# Shaping a minibinder for a thioesterase domain

The target, a thioesterase domain-containing protein from Alphaproteobacteria (possibly just one domain of it): MVMLKTETSIPSWVPEGYRKLGWHAGFDVLIGPMYYKKDEDGNFKFITKILDKHLNANGVAHGGFSMTLTDIFFGTLAFVASGKKLTSTVSLNCNFVSPGLQDEIIECDAKVTRTTRSMVFIDGNLISKDKVIVSASGIWKILNQ

The starting design, an 85-residue minibinder: GETRDIDASLTLDEDPVDLGFSVKAGGRIVSVFVKKENDDGTANLQIVIGGKIYNAIVPVIKTDDPVPEEELAEKISEIVAVLEQ

A model of the two together, with the target as the first chain:
């Protein structure tokens, strides 16, 4: 009976402890699904799989998909770093270092380099195993609450 | 901006305290962020819809079972209707 809802369940490729990111609305649905986990140290891990809908005409992950994924993951880190205040992207620079292939698992390896009263600075990579797909840096503005 | 106490409860199948979530409710995208969980079983929510930010205190019931997206959207619609009055 509830097996008809397996499409809303966590796919088997997702490691234990992860939950769905972005819930169920807007652009994140078109890009997703994406998943996150808060580890015991309070650090957030983010993961997704490259699906056929993410590919460009060359059959590898579309640069636009990779940039959007970076914006979502880094933006979530900015949200957390600001004390869970809403933020907006000011700047995001991405270098598309290696092609992402269908079925590869992308993880986020990024860190907040600085948080001011109004800005969050983040540098990092999207990786698949030991392959760097995107090398990125960006700036998020902390919005008035 | 003032915080509103709302009687309508919200049942969640995940722990949104870590991060926010979005649902489509009444044809609009509504983002919900749990700012604080209170000892009395309520939570302080920040709700974003149409570029406007609302603050609310609502009862929250957590469950281990999945909550259908339609049920969640219905409850969010109820909360938003109160907030926009």
């Amino acid at each position: 009976m509830v097996m008809l809802k397996t499409e809303t369940s966590i796919p088997s490729w997702v490691p234990e402890g992860y939950r769905k990111l972005g819930w169920h609305a807007g652009f994140d649905v078109l890009i997703g699904p994406m998943y996150y986990k808060k580890d015991e140290d309070g650090n957030f891990k983010f993961i997704t799989k490259i699906l056929d809908k993410h590919l460009n005409a060359n059959g590898v992950a579309h640069g636009g998909f990779s940039m959007t994924l970076t914006d979502i993951f880094f933006g979530t880190l900015a949200f957390v770093a600001s004390g869970k205040k809403l933020t907006s992207t000011v700047s995001l620079n991405c270098n598309f270092v290696s092609p992402g292939l269908q079925d590869e698992i992308i993880e986020c390896d990024a860190k907040v380099t600085r948080t001011t009263r109004s800005m969050v600075f983040i540098d990092g990579n999207l990786i698949s195993k030991d392959k760097v797909i995107v090398s990125a840096s960006g700036i998020w503005k902390i919005l008035n609450q | 901006g003032e915080t509103r106490d709302i009687d309508a409860s919200l049942t969640l199948d995940e722990d949104p305290v870590d991060l926010g979530f979005s649902v489509k409710a009444g044809g609009r995208i509504v983002s919900v962020f749990v700012k604080k969980e209170n000892d009395d079983g309520t939570a302080n929510l920040q709700i974003v819809i149409g570029g406007k930010i609302y603050n609310a205190i609502v009862p929250v019931i957590k469950t281990d079972d999945p909550v259908p997206e339609e049920e969640l959207a219905e409850k969010i619609s109820e909360i938003v209707a109160v907030l926009e009055q």

The site spans two target loops, R19 to G26 and G83 to L86, along with a largely aromatic patch formed by Y36, F44, T76 and F79. The starting binder sets L19 against that patch and pairs D18 with the target's K38. Its S22 makes a backbone hydrogen bond with target H24, and its F33 rests on target F79 and L86.

All structures and outcomes here are computed, and nothing about binding has been measured. Each trial alters the working design, meaning the best one so far, and is compared with it.

## The strand face and second helix

What happens with Q46→M + E69→V? The pair ranks better and becomes the working design. On a binder strand, M46 keeps glutamine's contact with target L86 but gives up its hydrogen bond to target Q145. In the second helix, V69 lies against target H24, as the glutamate did. Binder V48 also reaches L86, and binder D15 gains a salt bridge to target R19. Nonpolar side chains may suit the leucine and the histidine ring better, though neither change can be credited alone.

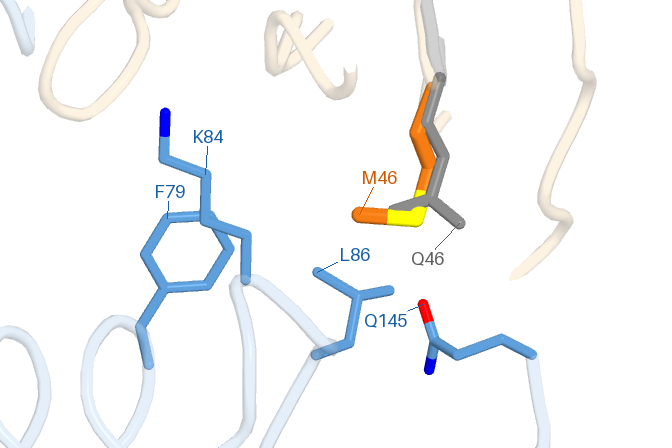
Q46→M beside target F79, K84, L86 and Q145, with the old side chain gray, the new one orange and target residues blue. Only one of the repeated predictions is pictured each time, with dashes for its possible hydrogen bonds; the text counts only contacts that most of the models share.

Does E71→L, in the same helix, make a difference? It ranks about the same and is not kept. Neither side chain has a lasting contact with the target. Some contacts move elsewhere, including the loss of binder D18's salt bridge to target K38, with no clear net effect.

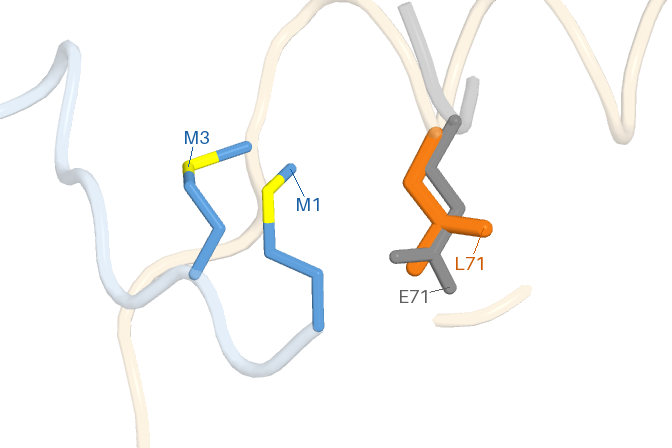
E71→L with target M1 and M3.

## Around the first helix and the target loops

How does D15→S fare in the first helix? It comes out far ahead in the prediction and is carried forward. The aspartate had a salt bridge to target R19 and a hydrogen bond to target Y36. Serine gives up both, still touches Y36, and hydrogen-bonds to the backbone of target K20. A small hydroxyl group that can reach the loop's backbone seems to fit better here than a charged one.

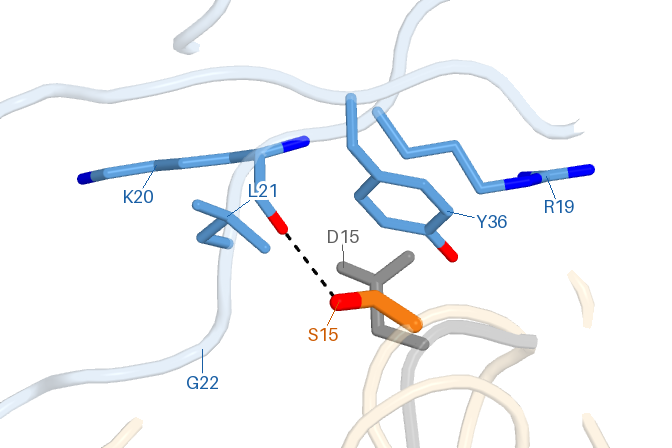
D15→S among target R19, K20, L21, G22 and Y36.

What does V34→A do on a binder strand? It ranks far worse, so valine stays. Alanine makes a backbone hydrogen bond to target K84, which valine only grazed. However, binder E14 loses target R19, and S15 loses target K20 and Y36. The valine's bulk may help hold the first helix in position.

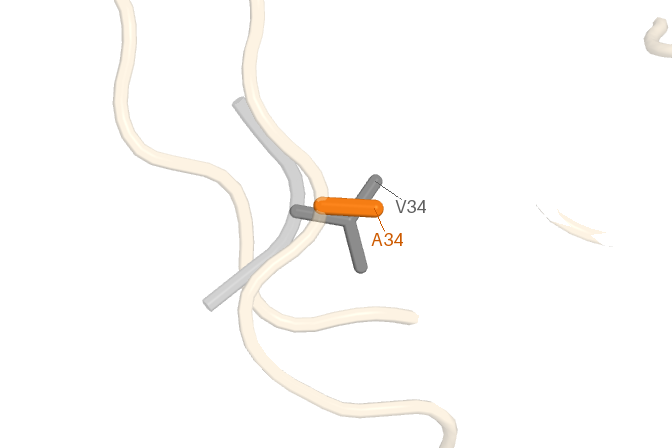
V34→A, with no target residue near enough to draw.

And V17→Q, back in the first helix? This is predicted to weaken binding greatly and is dropped. Both residues hydrogen-bond to target K84 through their backbone, so that contact does not explain the result. The binder's own packing may call for a nonpolar side chain here.

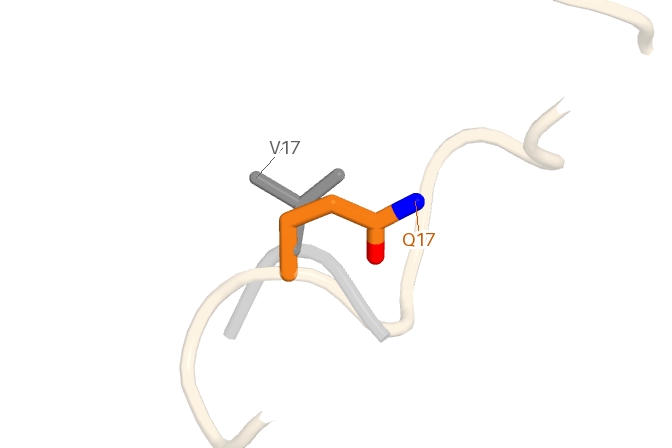
V17→Q, with no target residue within drawing range.

Where does S15→D + K35→L land? Far behind the working design, which stands. The binder shifts on the target, and D15 trades serine's bond to the target K20 backbone for a salt bridge with R19. On the strand, L35 touches target K84 but cannot make lysine's side-chain hydrogen bond to its backbone. The result agrees with the earlier preference for S15, but leucine's share cannot be separated out.

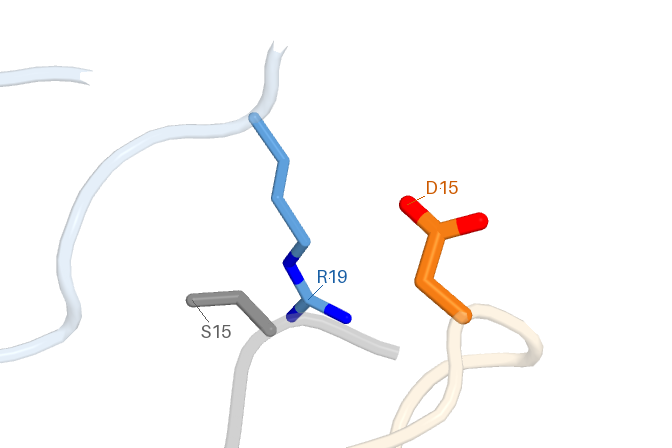
S15→D near target R19, with the old binder laid onto the new pose.

## The strands and their neighbours

What comes of V23→I + I29→L? The two strand changes rank worse and are set aside. Binder V23 rested on target H24, whereas I23 only brushes A25. L29 keeps isoleucine's contact with A25, and binder F33 loses target W23. Since both swaps remain hydrophobic, shape probably matters along this loop, although either could be responsible.

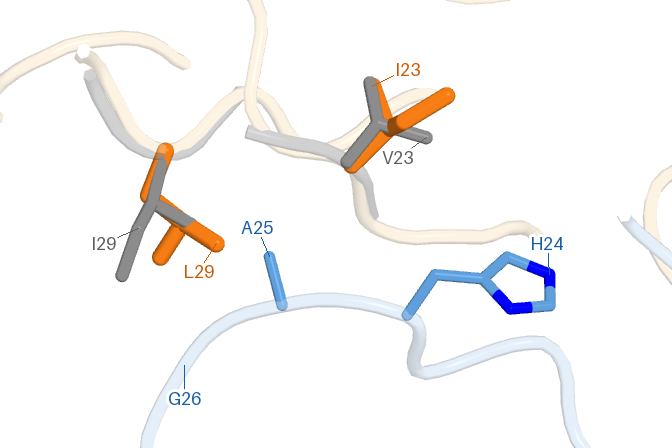
V23→I + I29→L beside target H24, A25 and G26.

Does F33→Y alter the prediction? It comes out about level, and phenylalanine remains. Both rings lie against target W23, F79 and L86. The added hydroxyl appears to be tolerated without finding a new partner.

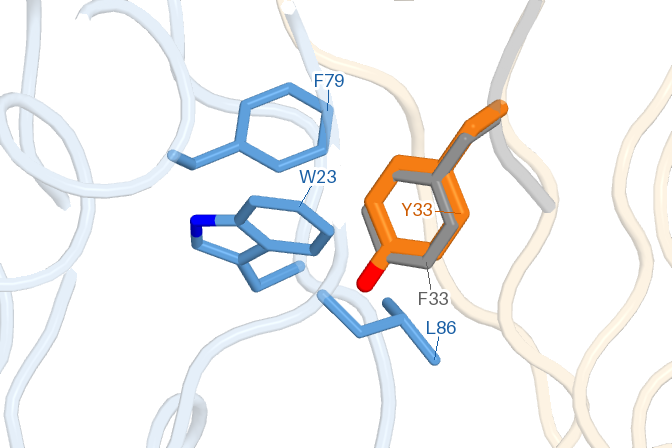
F33→Y with target W23, F79 and L86.

How about F21→Y + K35→F? Together they rank far worse, and neither is kept. Binder Y21 sits on target G22, as phenylalanine did. F35 leans on target K84 without lysine's hydrogen bond, and binder S15 loses target K20 and Y36. Both nonpolar replacements for K35 accompany large setbacks, which suggests that its hydrogen bond matters, but each comes with a second change.

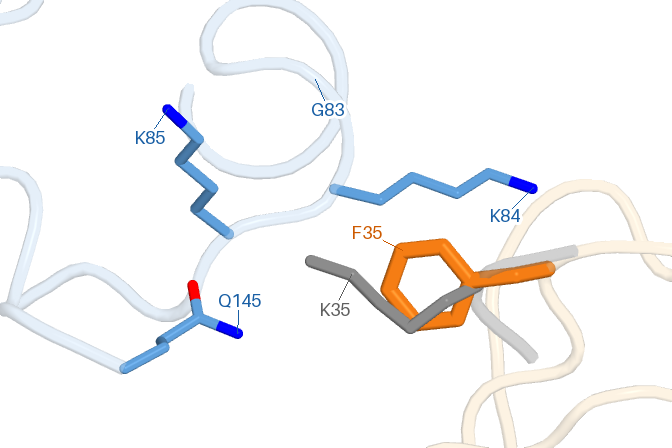
K35→F near target G83, K84, K85 and Q145.

What does V17→I bring to the first helix? It is predicted to strengthen binding and joins the working design. The backbone hydrogen bond to target K84 persists, so the contacts offer no explanation. Taken with the glutamine result, this suggests that a branched hydrophobic side chain supports the helix, with isoleucine filling the space better than valine.

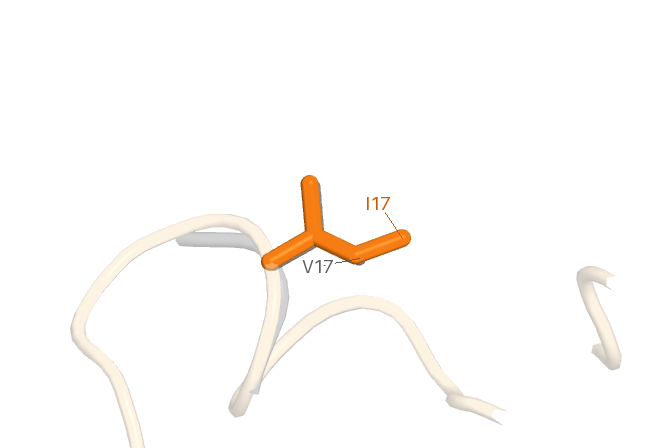
V17→I, with no target residue close enough to show.

What follows from F33→L? The design falls far behind in the prediction, so F33 stays. Leucine still reaches target F79 and L86 but misses W23. Hydrogen bonds from binder S22 to target A25 and from binder V34 to target K84 also disappear. Because tyrosine is tolerated and leucine is not, the position seems to need an aromatic ring broad enough to span this hydrophobic surface.

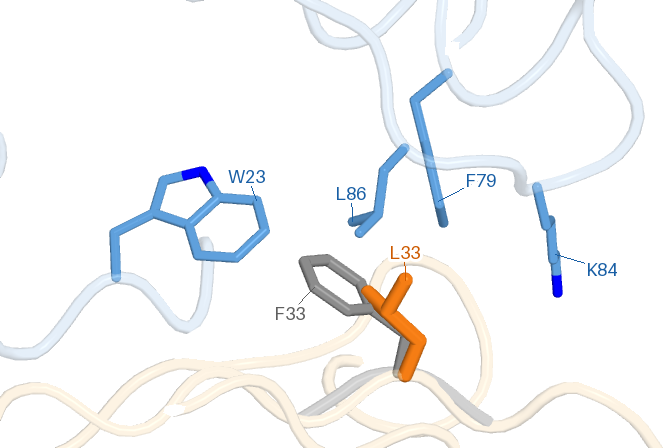
F33→L among target W23, F79, K84 and L86.

## Around the target's H24

How does L72→K play out in the second helix? It ranks far worse and is discarded. Either residue only skims target H24, though binder S22 loses its bond to the target A25 backbone. Putting a charge in place of leucine may disturb the binder's own packing, and through it the interface.

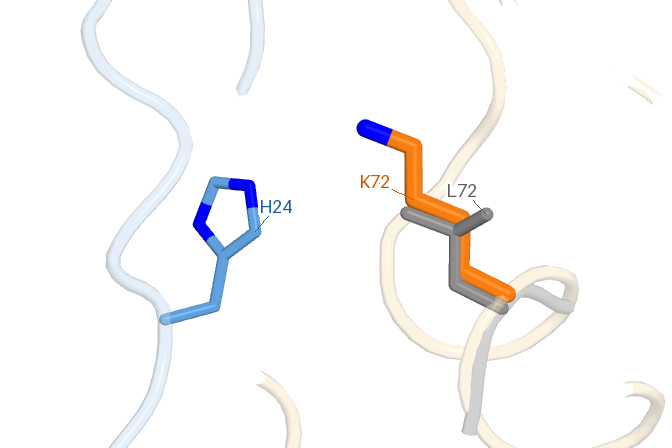
L72→K beside target H24.

What is the effect of I6→V + K24→E? The pair is predicted to weaken binding and is left out. Binder position 6, in a loop, has no persistent target contact in either form. Strand position 24 stays at the fringe, with lysine grazing target A25 and glutamate grazing H24 and A25. Meanwhile, binder V23 loses target H24 and V34 loses its bond to target K84. Either the charge reversal or the smaller loop residue could be the cause.

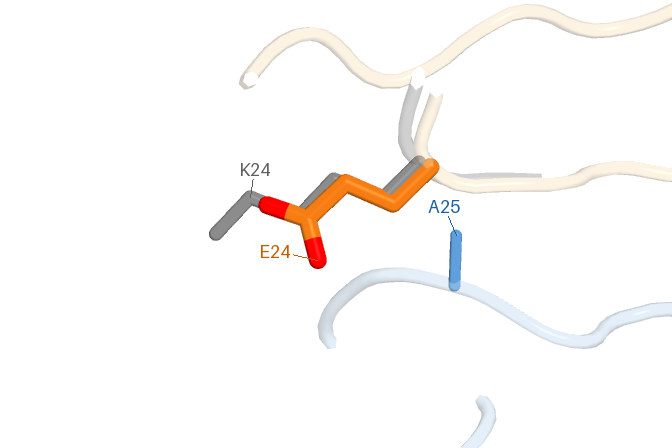
K24→E next to target A25.

## The periphery and the K84 side

Does D39→E matter in a binder loop? The ranking is essentially unchanged, and D39 is retained. The change lengthens the side chain while keeping its charge, and neither version engages the target steadily.

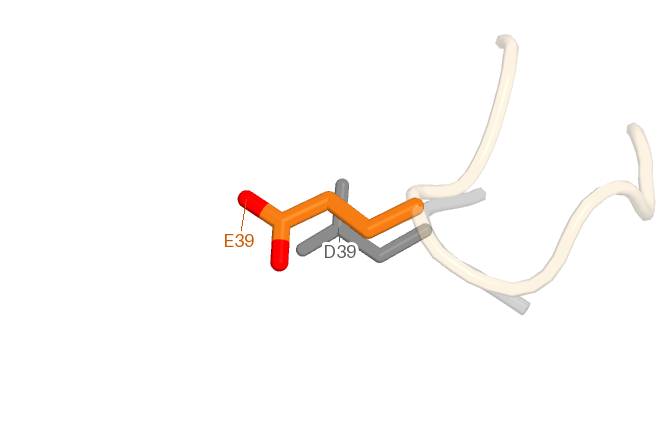
D39→E, with no target residue near enough to appear.

What about N55→D, on a binder strand? It roughly ties with the working design and is not adopted. Neither the amide nor the acid holds a target contact, which may be why the added charge makes little difference.

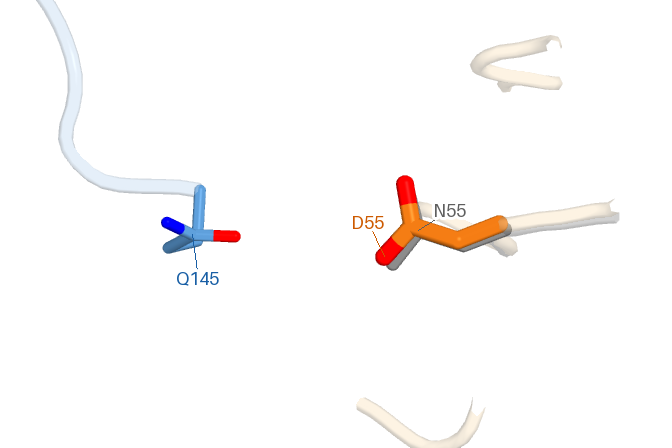
N55→D with target Q145.

How does V34→T compare? It ranks worse, and valine is kept. The backbone hydrogen bond to target K84 survives, so the cause probably lies in the side chain. Threonine has valine's branched shape but is polar, while alanine, which does far worse, lacks its bulk. Both size and hydrophobicity appear to count.

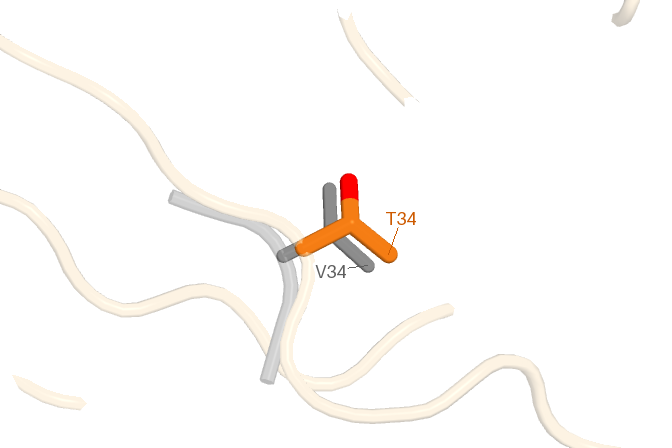
V34→T, with no target residue close enough to draw.

## What the target wants

The best design overall carries D15→S + V17→I + Q46→M + E69→V. It ranks far better than the start, and its interface is predicted with confidence.

Its sequence: GETRDIDASLTLDESPIDLGFSVKAGGRIVSVFVKKENDDGTANLMIVIGGKIYNAIVPVIKTDDPVPVEELAEKISEIVAVLEQ

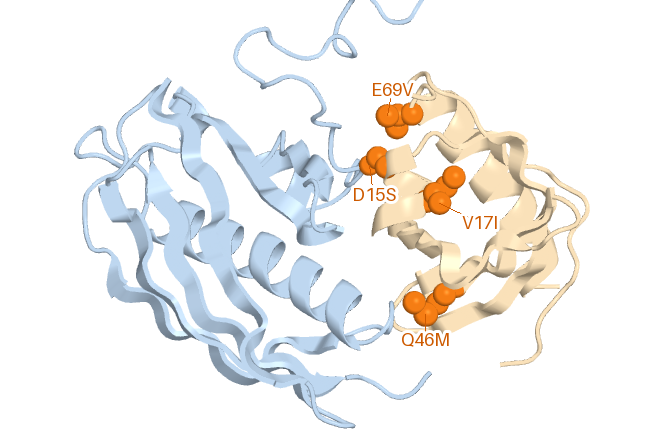
The whole final complex, with the target pale blue, the binder pale orange and the side chains that differ from the start as orange spheres.

The predictions favor a binder that covers the target's hydrophobic surfaces and hydrogen-bonds to both loops. Binder position 33 does best with an aromatic ring, phenylalanine or tyrosine, across target W23, F79 and L86. Binder M46, V48 and I53 gather on L86, while V23, I29 and V69 cover target H24 and A25. M46 and V69 are supported only as a pair.

Among polar contacts, the predictions favor serine at binder position 15, bonded to the target K20 backbone, and probably lysine at 35, bonded to the K84 backbone. The modelled interface also rests on binder residues that are never varied: D18 against target Y36 and K38, L19 on target Y36, F44 and T76, and S22 along the backbone of target G22, H24 and A25.

Branched hydrophobic residues are favored at binder positions 17 (isoleucine) and 34 (valine), even though both meet the target through their backbone. The predictions argue against polar side chains at either, alanine at 34, aspartate at 15, leucine at 33 and lysine at 72.